The target was an FCD domain-containing protein from Corynebacterium argentoratense: MSKIYGLLAAEAAINKTQEDVDLIKSANIRFIEAPTGRSKQIADGEFHQSIFKAAASPALTDAVLFLEKRVSLSAPEHPWGGANVHEDLEARAASDHSRLVELIEKGDANTASNVAERDVLLDLEVIHRARIAAEIRPVKAD

The starting binder was a nanobody: QVQLVESGGGLVQAEGSLRLSCLVSGDVKGVVYMGWYRQAPGKQREFVARITITGSTRYADSVRGRFTISKDNSKKTLYLQMGSLQPEDTAVYYCRLVSSEDYWGQGTQVTVSS

Predicted starting complex, target first:
């Protein structure tokens, strides 16, 4: 999933129009300002969707959306902005989003890919912490 | 070359007040929010307060109602008004600016005597 997202961010940096950049910037502001909980989760998803639109790669977009659906089915809840979200993780996500906007606008495909991969890994860490906070004991094989 | 310079720390008696300032120098694009963190001796750095680009605020439970974060964009300055100070508030206080890059100040000492 992270590699496909990285490819989409690289394609966005290559293929973006000014309208695409403006939409990505607007989506980033909506993420920053969204209230905690479900609204923040929706704003995060809409930010990623704006990048997929700029990438103009329907096959890669379909692939990442398929994988995101499978990850979402395994998540206990939408973890953004709730009591379980560490303030540092939210700050790091906001920084990554703003960096990604800057890189896509500038056309730096390689760096945009790397930051996008980091952004997905951060989302998975947020889900992991929300799952642990919701449970008494993690289910792991030793 | 972005720099964050805190000031306003010092020694104060319990129930006293202090106002911290953080001056931002240099050009920063894409500011997401600014905030204050603190680190007491032997403890991890902890969140105190943050303010977004539109003025929305959030506070740690331990300071809610006693501390107020604000900013003055024309002066490029972040403030933390600290009231009803207790010995537990003793720490080095750090300014943080979150943008496409993550910036920290060097800190200012606040010491609250009983």
């Amino acid at each position: 999933m992270s590699k496909i997202y990285g490819l989409l961010a690289a394609e966005a940096a290559i293929n973006k129009t000014q309208e695409d950049v403006d939409l990505i910037k607007s989506a980033n502001i909506r993420f920053i300002e969204a209230p905690t909980g479900r609204s923040k989760q929706i704003a995060d998803g809409e930010f990623h969707q704006s990048i997929f639109k700029a990438a103009a790669s329907p096959a890669l977009t379909d692939a990442v959306l398929f994988l995101e659906k499978r990850v979402s089915l395994s998540a206990p809840e939408h973890p953004w902005g709730g009591a379980n979200v560490h303030e540092d993780l939210e700050a790091r996500a906001a920084s990554d989003h703003s960096r990604l906007v800057e890189l896509i606008e500038k056309g730096d495909a390689n760096t945009a890919s790397n930051v996008a991969e980091r952004d997905v890994l951060l989302d998975l860490e947020v889900i992991h912490r929300a799952r642990i906070a919701a449970e008494i004991r993690p289910v792991k094989a030793d | 070359q972005v720099q964050l310079v805190e000031s306003g720390g010092g020694l104060v008696q319990a129930e006293g007040s202090l106002r911290l300032s953080c001056l931002v120098s240099g050009d920063v694009k894409g500011v997401v929010y600014m905030g204050w963190y603190r680190q007491a001796p032997g403890k991890q750095r902890e969140f105190v307060a943050r303010i977004t680009i539109t003025g929305s605020t959030r506070y740690a439970d331990s300071v809610r109602g006693r501390f107020t974060i604000s900013k003055d964009n024309s002066k490029k300055t972040l403030y933390l008004q600290m009231g009803s100070l207790q010995p537990e508030d003793t720490a080095v206080y750090y300014c943080r600016l979150v943008s496409s890059e993550d910036y920290w100040g060097q800190g200012t000492q606040v010491t609250v005597s009983s």

The site was largely helical. The nanobody's CDR1 lay against target Ile32, Ala91 and Ala94, its CDR2 faced the acidic Glu33, Glu87 and Glu90, and its CDR3 ran along the target from Asp88 to Glu102. Residues are numbered sequentially along each chain, not by an antibody scheme. Every structure and outcome here was computed, and none was measured in a laboratory. Each variant was made from the best design so far, called the template, and compared with it.

The first variant, with lysine in place of Arg58 and leucine in place of Arg96, was predicted to weaken binding sharply. Binder Arg58 had formed salt bridges with target Glu87 and Glu90, and Arg96 with target Asp88. The variant could not be placed reliably, so its contacts were unknown. Disrupted charge pairing was a plausible cause, though neither mutation could be singled out.

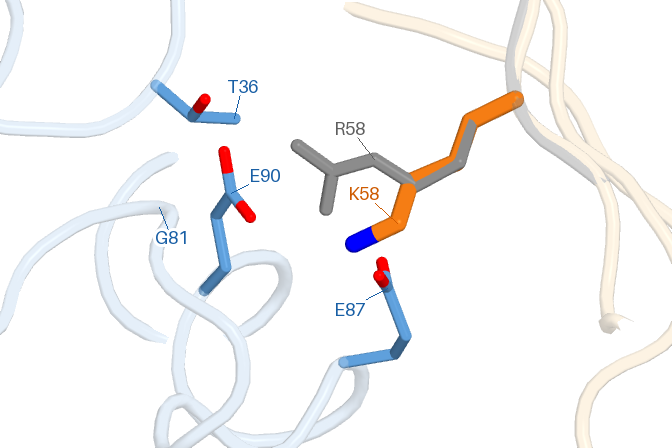
Lysine (orange) in place of Arg58 (gray), overlaid on the template's pose, with target residues including Glu87 and Glu90 in blue. The close-ups each come from a single predicted structure, whose polar contacts are dashed; the text follows the consensus of the predictions, so the two can differ.

Tyrosine in place of Thr54, with isoleucine in place of Val98, left predicted affinity about the same. The threonine's hydrogen bonds to target Glu33 gave way to tyrosine packing against target Ile29, Ile32 and Glu33, perhaps an even trade. Isoleucine touched target Ala91 and Ser95 as valine had. Neither mutation was kept.

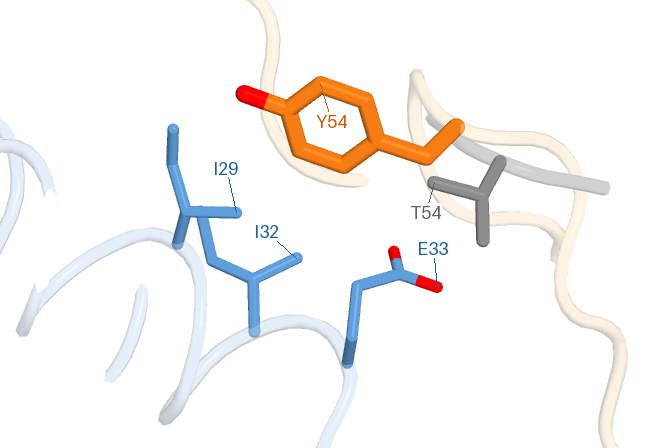
Tyrosine in place of Thr54, with target Ile29, Ile32 and Glu33.

Pairing isoleucine in place of Val98 with aspartate in place of Glu101 also made little difference to expected affinity. The shorter acid preserved the salt bridge to target Arg99, while isoleucine touched target Ser95 but not Ala91. The starting design remained the template.

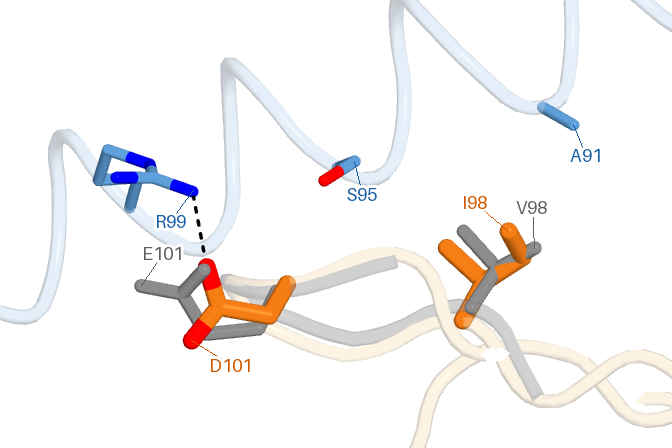
Isoleucine in place of Val98 and aspartate in place of Glu101, with target Ala91, Ser95 and Arg99.

Serine in place of Lys29 was predicted to leave binding essentially unchanged. This CDR1 lysine had no consistent partner. Serine gained a hydrogen bond to target Glu102, but such bonds compete with water, which may be why the variant did not displace the template.

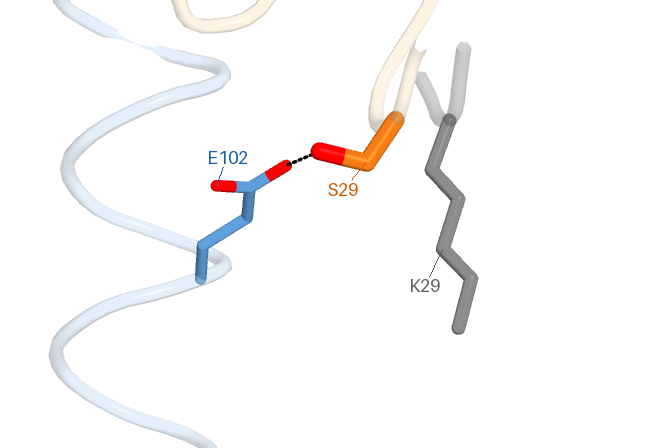
Serine in place of Lys29, with target Glu102.

Serine in place of Lys29 together with tyrosine in place of Gly30 was predicted to strengthen binding greatly. Glycine had only grazed target Ser98. Tyrosine lay against target Lys25, Val101, Glu102 and Glu105, hydrogen bonded to Glu105, and made a backbone hydrogen bond with Ser98. Because the serine alone had been neutral and now had no steady contact, the gain probably came from the ring covering unused helical surface. Both mutations entered the template.

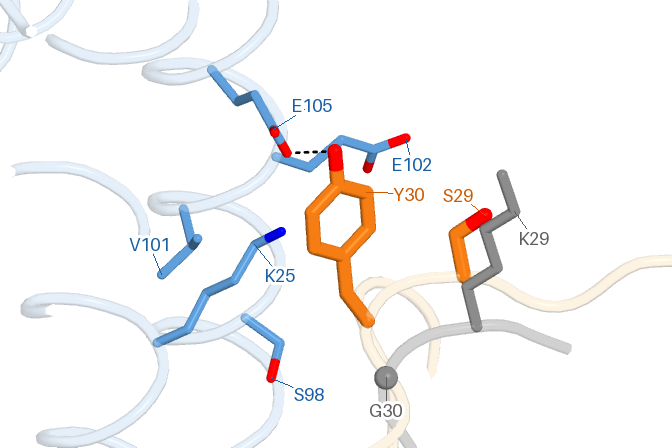
Tyrosine in place of Gly30 and serine in place of Lys29, with target Lys25, Ser98, Val101, Glu102 and Glu105.

Alanine in place of Val32 and glycine in place of Glu101 were together expected to enhance affinity. Valine had touched target Ile29 and Ile32, whereas alanine touched only Ile32. Binder position 101 merely brushed target Ser95 before and after. Elsewhere, binder Tyr30 gained packing against target Ser98 while losing Lys25, and binder Thr52 reached target Ile32. Smaller side chains may have let the loops settle more closely, and both were carried forward.

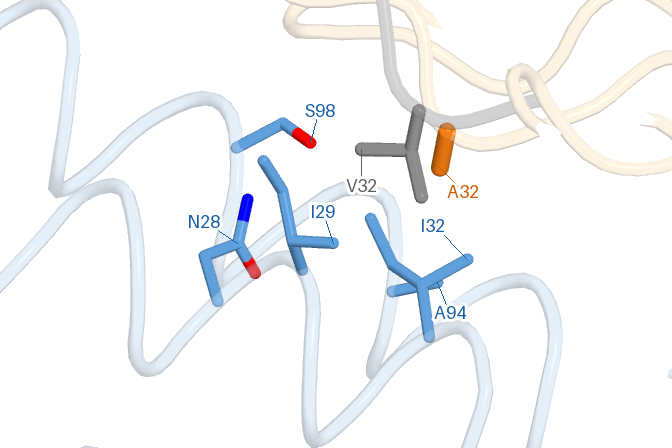
Alanine in place of Val32, with target Ile29, Ile32 and Ala94.

A large loss of affinity was predicted for valine in place of Ala32 with lysine in place of Ser99. Valine touched target Ala94 as well as Ile32, and lysine retained the backbone hydrogen bond to target Ser95. However, binder Tyr30 lost its packing against target Ser98, and binder Val98 lost target Ala91. Added bulk at either position may have unseated these neighbours.

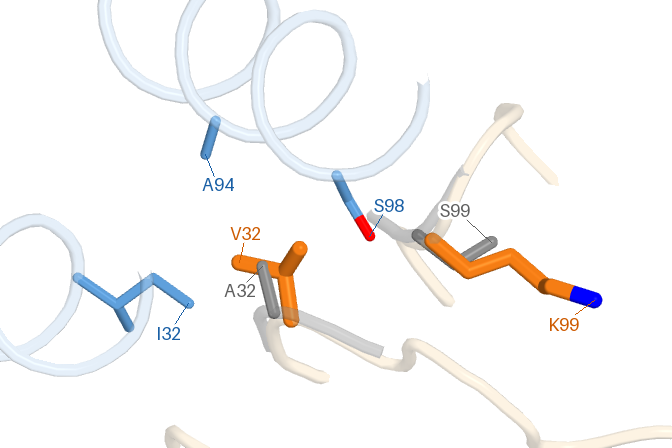
Valine in place of Ala32 and lysine in place of Ser99, with target Ile32, Ala94 and Ser98.

Tryptophan in place of Tyr33 was predicted to strengthen binding. The tyrosine had rested on target Ala91 and hydrogen bonded to its backbone. Tryptophan gave up that bond but spread across target Ile32, Glu90, Ala91 and Ala94. Its broader ring apparently suited this mostly nonpolar patch, where small alanines leave room. This variant became the template.

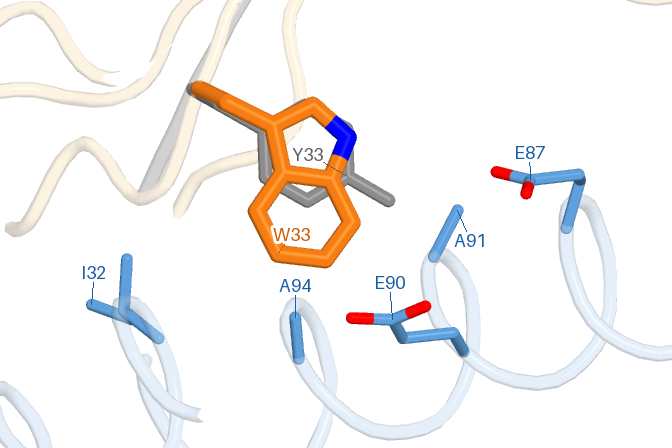
Tryptophan in place of Tyr33, with target Ile32, Glu90, Ala91 and Ala94.

With histidine in place of Thr54 and threonine in place of Ser99, expected affinity fell steeply. Both positions kept their backbone hydrogen bonds, but histidine lacked the threonine's additional bond to target Glu33. Binder Tyr30 also lost target Lys25, and binder Trp33 lost target Ile32. The cost could have come from the missing CDR2 hydroxyl, the new branching in CDR3, or both.

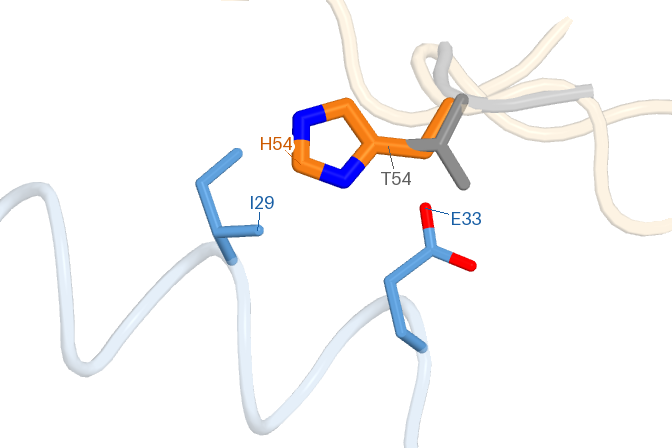
Histidine in place of Thr54, with target Ile29 and Glu33.

Methionine in place of Ala32 plus tyrosine in place of Ser100 was predicted to weaken binding severely. Methionine met target Asn28 and Ile29 instead of Ile32, and the new tyrosine kept target Ser98 and Glu102 but lost Arg99. Binder Tyr30 lost its backbone bond to target Ser98 and its packing against Val101 and Glu102, suggesting that the larger residues had displaced CDR1.

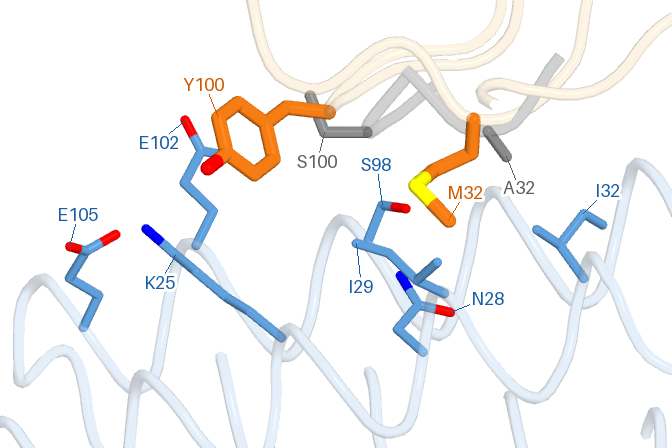
Tyrosine in place of Ser100 and methionine in place of Ala32, with target Asn28, Ile29, Ile32, Ser98 and Glu102.

Alanine in place of Ser99 had no appreciable effect on predicted binding and was not adopted. The hydrogen bond to target Ser95 survived because it used the backbone, so the serine hydroxyl appeared dispensable.

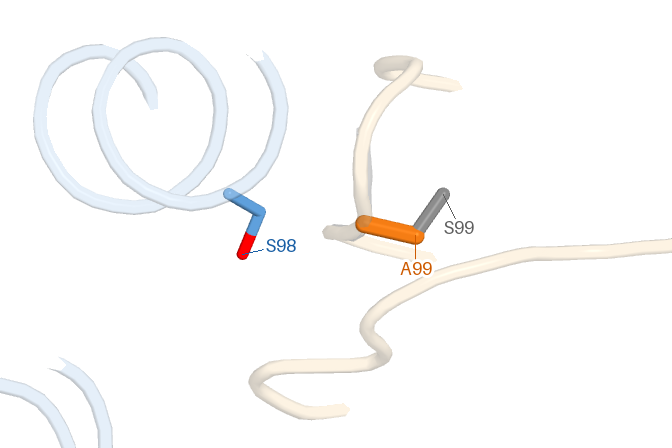
Alanine in place of Ser99, with target Ser98.

Serine in place of Arg58, combined with glutamine in place of Ser100, was expected to reduce affinity. The short, neutral serine lost the salt bridges to target Glu87 and Glu90, while glutamine kept target Arg99 and Glu102 but lost Ser98. Binder Trp33 also shed much of its packing. A new hydrogen bond from binder Tyr37 to target Glu87 seemingly could not compensate.

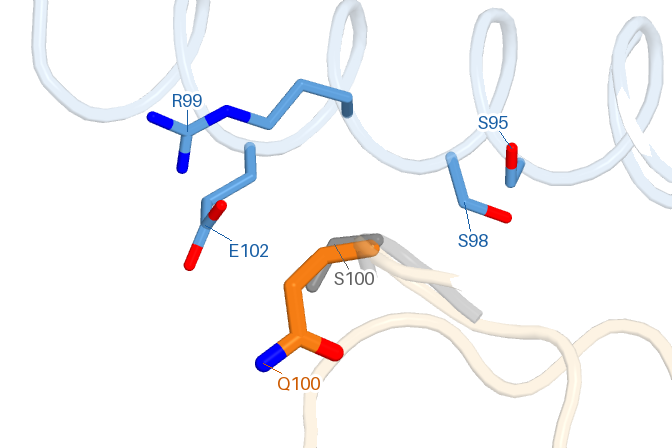
Glutamine in place of Ser100, with target Ser95, Ser98, Arg99 and Glu102.

Weaker binding was also predicted for lysines in place of both Arg58 and Ser100. Binder Lys58 kept the positive charge yet found no steady partner, suggesting that arginine's reach and forked tip mattered for bridging target Glu87 and Glu90. Binder Lys100 gained a salt bridge to target Glu102 but approached the similarly charged target Lys106.

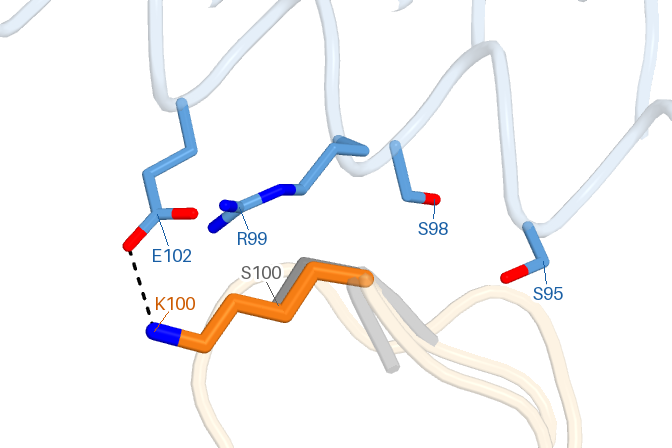
Lysine in place of Ser100, with target Ser95, Ser98, Arg99 and Glu102.

Arginine in place of Tyr30 and proline in place of Ser99 were expected to reduce affinity drastically. No dependable bound arrangement emerged, leaving only the old contacts as clues. One mutation removed the ring that lay against target Lys25 and Val101. The other constrained the backbone and removed its amide hydrogen at a position that had bonded to target Ser95. Either could have been damaging.

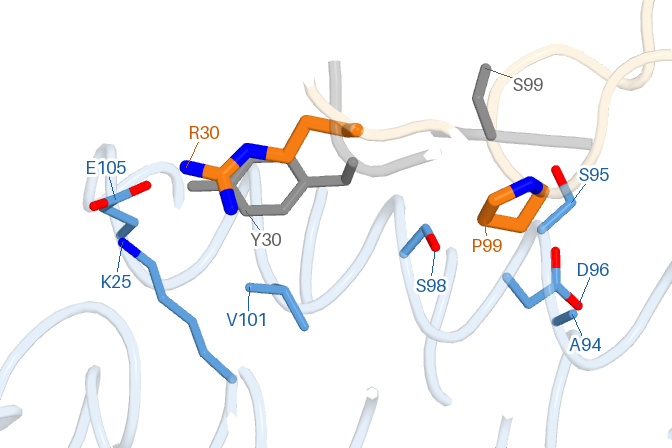
Arginine in place of Tyr30 and proline in place of Ser99, overlaid on the template's pose, with target Lys25, Ser95, Ser98, Val101 and Glu105.

A variant carrying lysine in place of Thr52 and arginine in place of Thr54 was predicted to weaken binding. Both threonine side chains had hydrogen bonded to target Glu33, and neither replacement formed a salt bridge with it. Lysine instead reached the backbone of target Ile32 and Ala34, close to the positive Lys40, and binder Arg50 lost its salt bridge to target Glu90. Short hydroxyl groups seemed to suit this spot better than long basic chains.

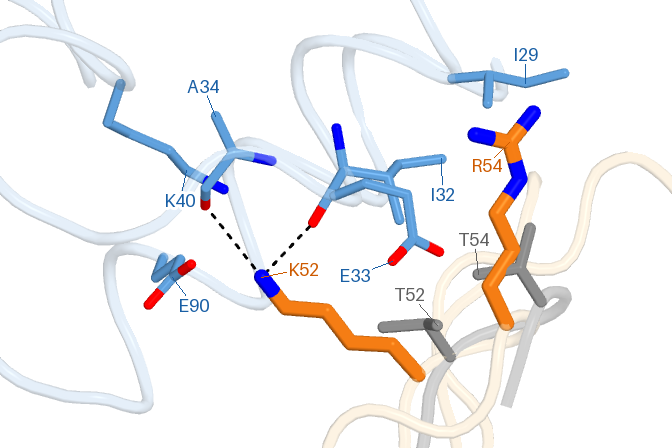
Lysine in place of Thr52 and arginine in place of Thr54, with target Ile32, Glu33, Ala34 and Lys40.

On its own, lysine in place of Arg50 was expected to reduce affinity. It preserved the salt bridge to target Glu90 and no longer lay near target Lys40, so charge did not explain the result. Binder Trp33 lost its packing against target Ile32 and Glu90, hinting that the arginine had helped position that ring.

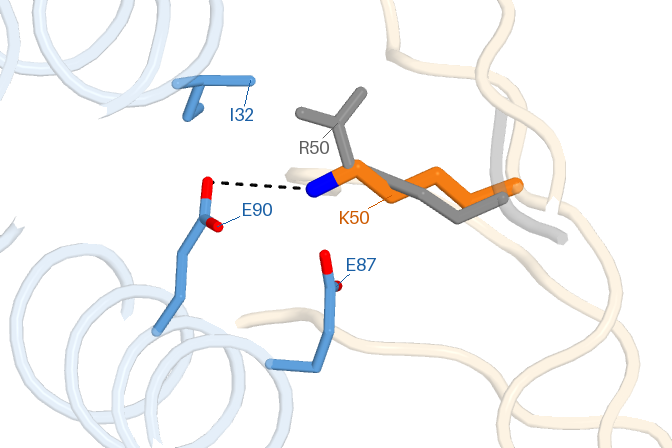
Lysine in place of Arg50, with target Ile32, Glu87 and Glu90.

Predicted binding weakened greatly with proline in place of Ala32 and leucine in place of Ile53. Proline still touched target Ile32, and leucine rested against target Ile29, which isoleucine had only skimmed. Binder Tyr30, however, exchanged its backbone bond to target Ser98 and its packing against Val101 and Glu102 for hydrogen bonds to target Lys25 and Asn28. Proline may have distorted CDR1, although its effect was not isolated.

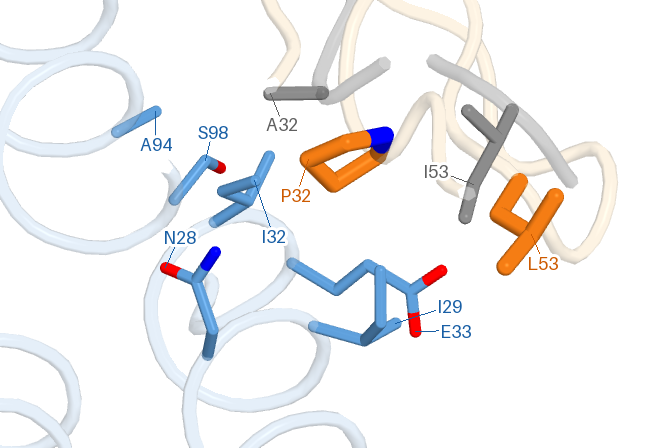
Proline in place of Ala32 and leucine in place of Ile53, with target Asn28, Ile29, Ile32 and Glu33.

Leucine in place of Ala32 was by itself predicted to weaken binding sharply. Alanine had fitted against target Ile32, but the leucine variant could not be positioned with confidence. Together with the valine and methionine variants, this suggested that there was little room at this position.

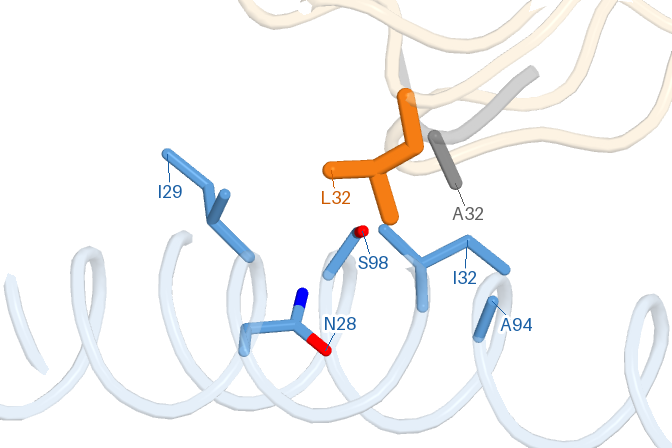
Leucine in place of Ala32, with target Asn28, Ile29, Ile32, Ala94 and Ser98.

The best design was therefore the template with serine in place of Lys29, tyrosine in place of Gly30, alanine in place of Val32, tryptophan in place of Tyr33 and glycine in place of Glu101. Its interface was modelled confidently, and it was predicted to bind far more strongly than the starting nanobody.

Its sequence was: QVQLVESGGGLVQAEGSLRLSCLVSGDVSYVAWMGWYRQAPGKQREFVARITITGSTRYADSVRGRFTISKDNSKKTLYLQMGSLQPEDTAVYYCRLVSSGDYWGQGTQVTVSS

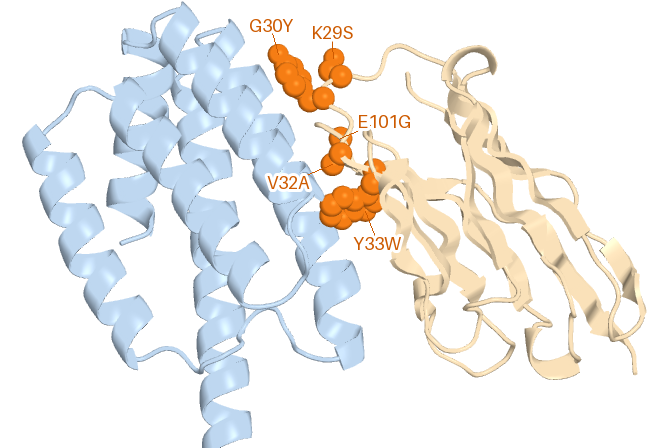
The whole final complex, with the target in pale blue, the binder in pale orange and the mutated side chains as orange spheres.

Against this target, the predictions favored a CDR1 with two aromatic residues and a small one between them. Tyrosine at binder position 30 covered the surface around target Val101 and Glu105, tryptophan at 33 covered target Ile32, Ala91 and Ala94, and alanine fitted best at 32. They also favored keeping the binder's threonines at 52 and 54 for target Glu33, and its arginines at 50, 58 and 96 for target Glu87, Asp88 and Glu90, although of these only Arg50 was tested alone. In CDR3, serine or alanine served at 99, where the backbone bonded to target Ser95, and every variant with a larger residue at 99 or 100 fared worse, always alongside another mutation. The predictions argued against bulk or proline at binder position 32, long basic residues facing target Glu33, lysine as a stand-in for the interface arginines, and mutations that shifted the two aromatic rings off their patches.